A site made largely of β-sheet poses a double chemical problem. Backbone groups along the strands need hydrogen-bond partners, while the sheet's face mixes greasy, aromatic and polar side chains that a binder must cover without stranding a charge. Here that site belonged to S-adenosylmethionine decarboxylase from Myxococcales, an enzyme of polyamine synthesis. Every structure and outcome below was predicted by a model, and none was measured.

Target sequence: MECDGPSLRDRARVEAFIDTVMGALSLRAAAPRMVHVFPGHAGVTALELLTESHLAIHTFPEHGALTLNLYCCKRRPSFDWAVALREAFGAKRVVVRELRREVEGPRP

Starting binder: GELSPEFQEAARERAEIAREMAEENPEQAPHAKATLAFLELLASGKEPSFEEMDRLQRDAFDEVAKNGPGLAVHARLSDSESEVEVEAQ

Predicted complex (target, then binder):
């Protein structure tokens, strides 16, 4: 079957990836997830508004591309974004920019 | 267009929530601003181009990197050899 990164057009696969991230990082939604599949190339846009920030994913099957942002204000476990994106979407090249601000001392 | 009135309204509802969260967490304002810009684009019914989305996400990351707490991630995947090269860590 013709495929251009078949998972980039697959809404269920995008949502399963989001579920994996939310579970692995203990993220909590502040509202029901928004998901839209655009006609034509079947690009998927998903936004999970979180209690502390957001997670947004966009796929562009016509370019074989995906972009992702995650922000949260609390310390979170490590997550291997490159491995996860390769498993979910068959990515050949994954570029990750990650900034972790260390938690300041003990909490009261 | 393709974005139903119901989907546009859902985007506006999330925009209201994001504004309230930014008021409660001023340190999150940079990425909340990016979230609001994206939600307002969806509320207009316009499909974002790759360039628009990439720019919005890069700008949000750069703002959070200046002032943001906790964790910020911007990830891209591509089948092509785009050498846009940003290294984290």
């Amino acid at each position: 079957m013709e495929c251009d990164g078949p998972s980039l057009r697959d809404r269920a696969r995008v949502e399963a990836f989001i579920d994996t991230v939310m579970g692995a990082l203990s993220l909590r939604a502040a509202a029901p997830r928004m998901v839209h599949v655009f006609p034509g190339h079947a690009g998927v846009t998903a936004l999970e508004l979180l209690t502390e920030s957001h997670l947004a994913i966009h796929t562009f099957p016509e370019h074989g591309a995906l972009t992702l942002n995650l922000y949260c204000c609390k310390r979170r476990p490590s997550f291997d974004w490159a491995v996860a994106l390769r498993e979910a979407f068959g990515a050949k090249r994954v570029v990750v920019r990650e900034l972790r601000r260390e938690v300041e001392g003990p909490r009261p | 267009g393709e974005l139903s009135p119901e989907f546009q309204e859902a985007a506006r509802e999330r925009a209201e929530i994001a504004r309230e969260m930014a008021e409660e967490n001023p340190e999150q304002a940079p990425h909340a601003k990016a979230t609001l810009a994206f939600l307002e684009l969806l509320a207009s019914g316009k499909e974002p181009s790759f360039e628009e989305m990439d720019r919005l996400q890069r700008d949000a990351f750069d703002e959070v990197a200046k002032n943001g707490p906790g964790l910020a991630v911007h990830a891209r995947l591509s089948d092509s050899e785009s050498e846009v090269e940003v290294e984290a860590q």

This 89-residue minibinder laid three helices across the target and paired its first strand with target strands on either side. Each step mutated the parent sequence, meaning the best binder so far, and was judged against it.

## Step 1

R14K+T35V+V64I+A75P touched all three helices and the strand. Binder R14 had lain against target A31, P32, M34 and L49, T35 had hydrogen-bonded to target H54, V64 had touched target Y71, and A75 had paired with target L68.

The result was a predicted loss. Valine gave up the bond to target H54, and proline, though still paired with L68, lacks a backbone NH and may have strained the strand.

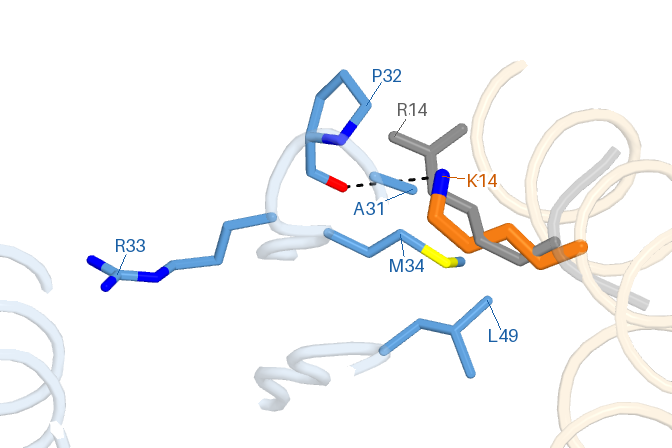
R14K near target A31, P32, M34 and L49, with the old side chain gray, the new one orange and the target blue. Dashes in these pictures mark polar contacts in a single prediction; some don't hold up in repeat predictions, and the text doesn't count them.

## Step 2

Next came Q57H+V64I+A88E. In the binder's third helix, Q57 had hydrogen-bonded to target T67 and V64 had rested on target Y71; A88 had no steady partner.

The prediction was essentially unchanged. Histidine bonded to target N69 instead and isoleucine stayed on Y71, suggesting an even exchange.

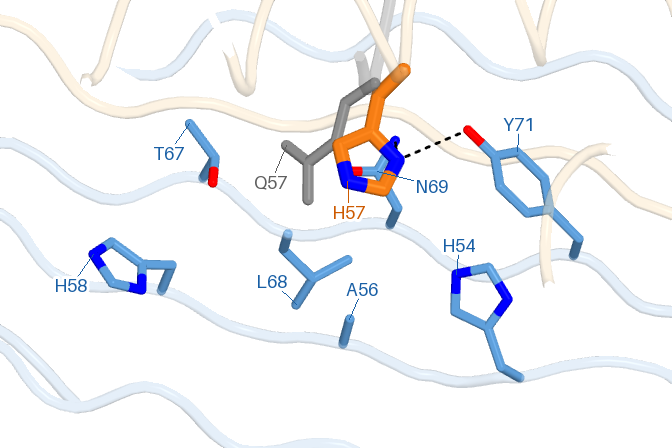
Q57H among target T67, N69 and Y71.

## Step 3

Q57H+F61W+D79S revisited that helix, where binder Q57 had met target T67 and N69, and F61 had leaned on target R97. Binder D79, in a loop, had only grazed the target.

Neither gain nor loss was predicted. Tryptophan spread over target R97, E98 and L99, but binder D62 lost its salt bridge to R97, perhaps cancelling any benefit.

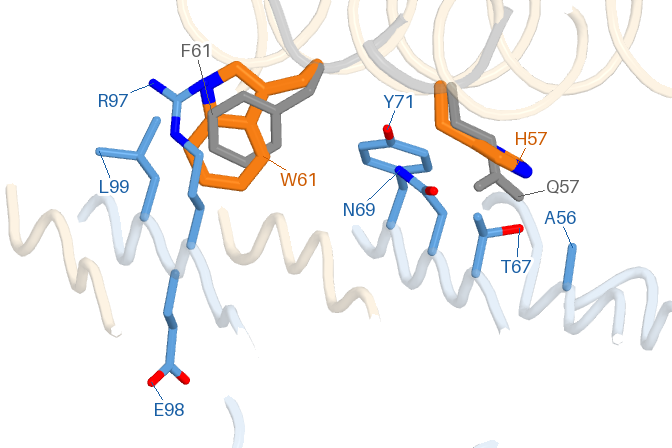
Q57H and F61W beside target N69, Y71, R97 and L99.

## Step 4

V73T+L77Q put polar groups on the binder's strand. V73 had touched target W81, and L77 had nestled among target A65, L66, A91 and V94.

The design held level. Threonine bonded to target E98, and glutamine turned toward the target's N-terminus. Both kept their backbone pairing, which probably explains the tolerance.

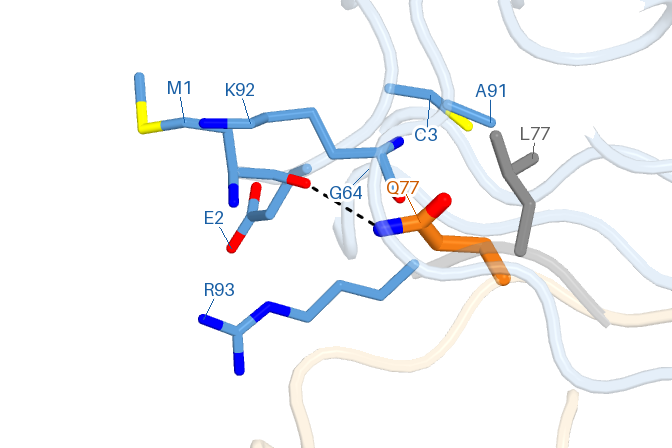
L77Q near target M1, E2, C3 and A91.

## Step 5

E2D+P48D+S49A+E81Q altered the binder's loops. P48 had rested on target F38 and E81 had formed a salt bridge with target R93, while E2 and S49 had brushed target H36 and F60, respectively.

A large predicted loss followed. None of the new residues held a steady contact, and the binder shifted, its F7 leaving target M34 and V35. The lost packing and salt bridge may both have helped fix its position.

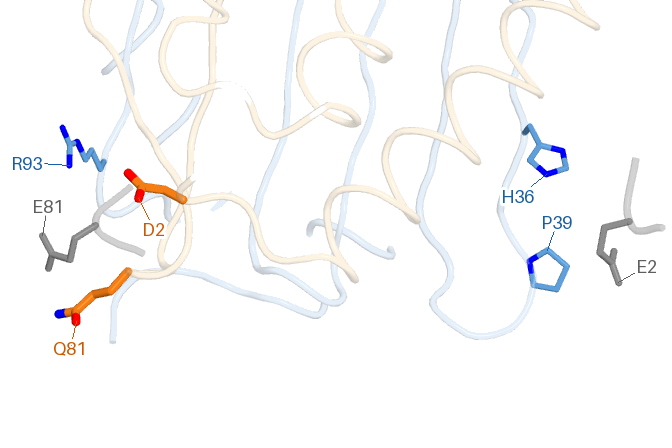
E81Q and E2D with target H36, P39 and R93.

## Step 6

L3Y+Q28M+P69Y also changed loops. Binder L3 had touched target H36, while Q28 and P69 had both met target C73.

This brought a predicted gain and became the parent sequence. Binder Y3 covered target H36, F38 and T45 and hydrogen-bonded to T45 and H58. Binder M28 reached target E52, and Y69 lay against target R101 and V103. Tyrosine's ring and hydroxyl plausibly suited these mixed surfaces, though the credit cannot be divided.

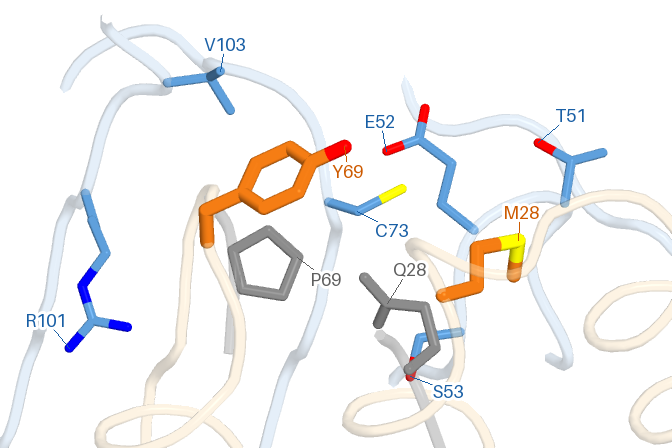
P69Y and Q28M near target E52, C73, R101 and V103.

## Step 7

L42G+F61V shrank two helical side chains. Binder L42 had skimmed target M34, T45 and L47, and F61 had covered target Y71, R97 and E98.

The pair produced a predicted loss. Glycine made no lasting contact, and valine no longer reached target E98. Thinner packing, or glycine's tendency to loosen helices, could have been responsible.

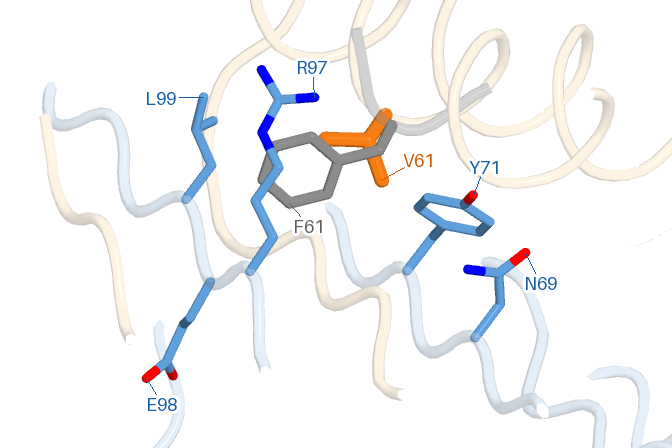
F61V beside target Y71, R97 and E98.

## Step 8

In A18T+F38I+L71R+L77I, binder A18 had grazed target L49, and binder F38 had sat on target L47 and A56. On the binder's strand, L71 had touched target C72, R76, E98 and R100, and L77 a greasy pocket including target L66, L85 and F89.

No clear change was predicted. Arginine formed a salt bridge with target E98 but approached the positive R100, so attraction and repulsion may have balanced. Both isoleucines retained some hydrophobic packing.

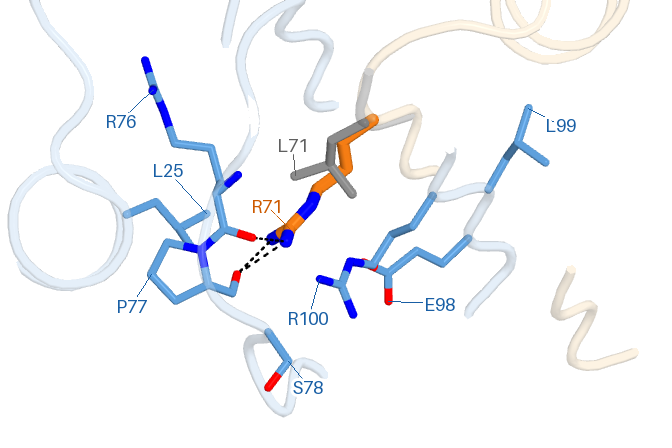
L71R among target R76, E98 and R100.

## Step 9

Y3L+P48F restored the original leucine and enlarged a loop residue. Binder Y3 had spanned target H36, F38 and T45, and P48 had touched target H58.

The outcome was a predicted loss. Phenylalanine found target F38 and F60, but leucine could not reproduce the hydrogen bonds to target T45 and H58, hinting that the tyrosine mattered.

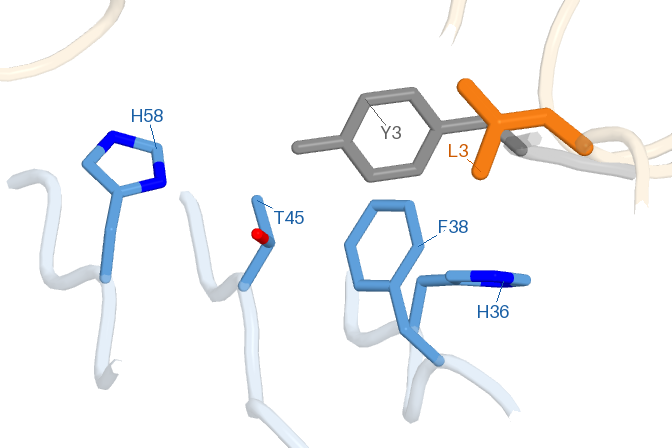
Y3L with target H36, F38, T45 and H58.

## Step 10

R14F+F50I followed. Binder R14 had bonded to the backbone of target P32 and lain along M34 and L49; binder F50 had covered target F60, A65 and T67.

The prediction stayed about even. Phenylalanine kept arginine's packing partners, and isoleucine stayed on target F60. Apparently this patch needed neither arginine's charge nor its hydrogen bond.

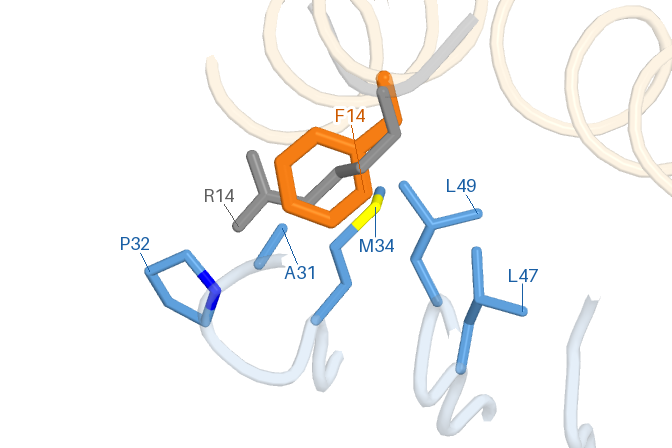
R14F against target A31, P32, M34 and L49.

## Step 11

A10W+E47W introduced two tryptophans. Binder A10, in the first helix, had touched target M34. Binder E47 had rested on target F38 and bonded to H41, close to the like-charged E62.

Together they gave a predicted loss. Binder W10 found no new partner, and W47 reached target F60 but dropped the H41 bond. Binder Y3 and F7 both left target T45, suggesting that the bulk disturbed nearby packing.

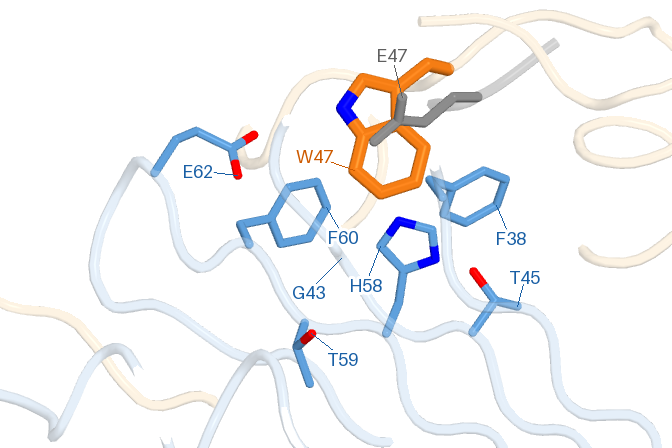
E47W near target F38, F60 and E62.

## Step 12

Y3R+M28R placed positive charges in two binder loops, where Y3 had engaged target H36, F38, T45 and H58, and M28 had touched target E52.

A loss was predicted. Binder R3 held no steady contact, and R28 met target C73 without forming a salt bridge to E52. Giving up the tyrosine's contacts was a likely cost.

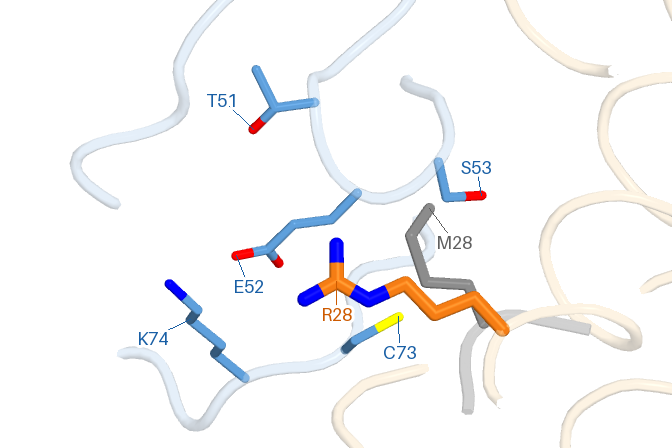
M28R near target E52, C73 and K74.

## Step 13

R14N+H74N introduced two asparagines. Binder R14 had reached from target A31 and P32 to M34 and L49, and H74 had paired with target R97 through its backbone.

A predicted gain made this the parent sequence. Binder N14 kept only target M34 and L49, while N74 retained its pairing and added a hydrogen bond to target Y71. Binder F38 also moved onto target H54 and N69. The new bond is a plausible explanation, but neither mutation was tried alone.

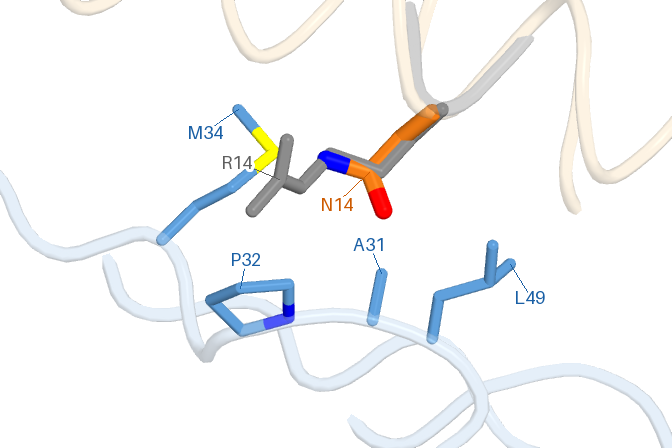
R14N beside target P32, M34 and L49.

## Step 14

Y3L+Y69S+N74H+R76K changed two loops and the strand. Binder Y3 had bonded to target T45, Y69 had covered target R101 to V103, N74 had bonded to target Y71, and R76 had touched target T67.

The predicted loss was large. Lysine preserved arginine's contacts, but serine scarcely reached the target, and the bonds to target T45 and Y71 disappeared. Weakening several separate anchors probably compounded the damage.

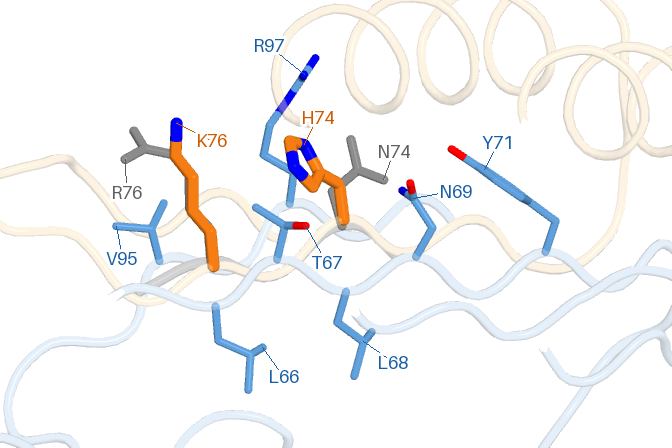
N74H and R76K near target T67, Y71, V95 and R97.

## Step 15

With M21L+Q57E, both changes fell in helices. Binder M21 had touched target A30, L49 and T51, and Q57 had hydrogen-bonded to target N69.

This registered as a predicted loss. Leucine kept only target T51, glutamate bonded to target T67 instead of N69, and binder N74 lost its bond to target Y71. A charge may have fitted this neutral polar cluster poorly.

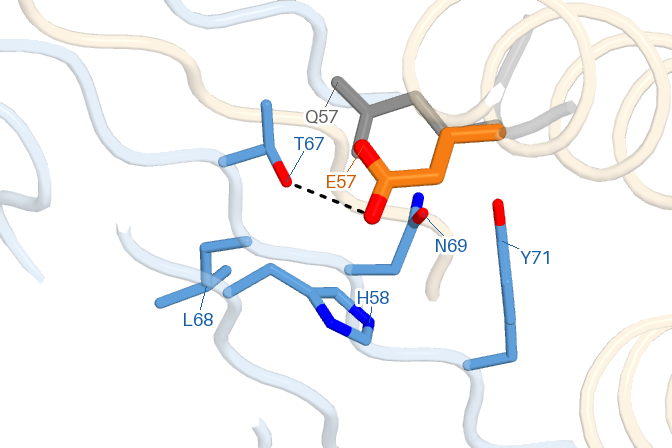
Q57E among target T67, N69 and Y71.

## Step 16

E2V+H31L+L71W+A72I came next. Binder E2 had brushed target H36 and F38, and H31 had touched target Y71, C72 and C73. Binder L71 and A72 had paired with target C72 and L99, respectively.

Predicted binding suffered a loss. The binder shifted and its strand slipped register, W71 pairing with target L70 and I72 with target R97. Tryptophan reached a hydrophobic cluster around target W81, but seemingly at the expense of the original alignment.

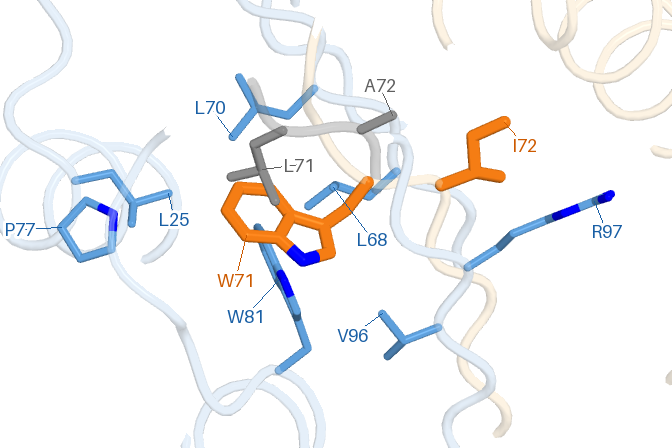
L71W and A72I near target L70, W81 and R97, with the old binder laid onto the new pose.

## Step 17

In M21L+H31Q+A60S+S78G, binder M21 had touched target A30, L49 and T51, and H31 had met target S53 and Y71 to C73. Binder A60 had rested on target Y71, and S78 had grazed target E2 and R93.

These mutations were carried forward with a predicted gain. Binder Q31 lay against target S53 and Y71 to C73, S60 stayed on target Y71, L21 kept target T51, and G78 remained peripheral. Such modest contact changes do not explain the gain. M21L's presence here does make Q57E the likelier culprit in step 15.

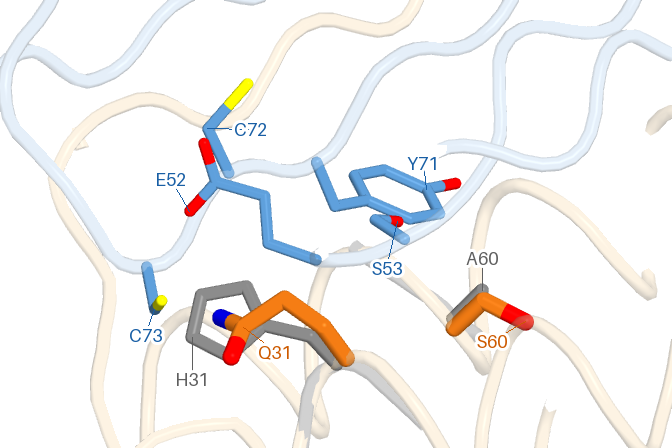
H31Q and A60S near target S53, Y71, C72 and C73.

## What the target wants

The best design combined steps 6, 13 and 17. It showed a large predicted gain over the start and a confidently modelled interface.

Final binder: GEYSPEFQEAARENAEIARELAEENPEMAPQAKATLAFLELLASGKEPSFEEMDRLQRDSFDEVAKNGYGLAVNARLGDSESEVEVEAQ

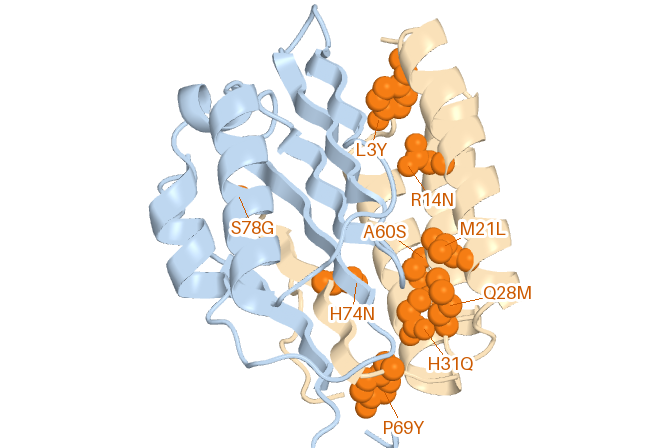
The final complex, with the target pale blue, the binder pale orange and side chains that differ from the start as orange spheres.

The predictions favored a binder strand, positions 70 to 77, held in register between the target's L66 to C72 and V95 to R101. Its side chains could vary, but the best design kept leucine at 77 in the greasy pocket and asparagine at 74 bonding to target Y71.

Around that strand, they favored tyrosine at binder position 3, against target H36, F38 and T45, and at 69, against target R101. An aromatic at binder 61 suited target R97 to L99, neutral polar residues suited binder 31 and 57, and binder 14 needed no charge to cover target M34 and L49.

Changes to avoid included removing the tyrosines, shrinking binder 42 and 61, putting proline in the strand or negative charge at 48 or 57, and adding tryptophan at 10, 47 or 71. Because mutations always came in groups, each preference remains an inference from predictions.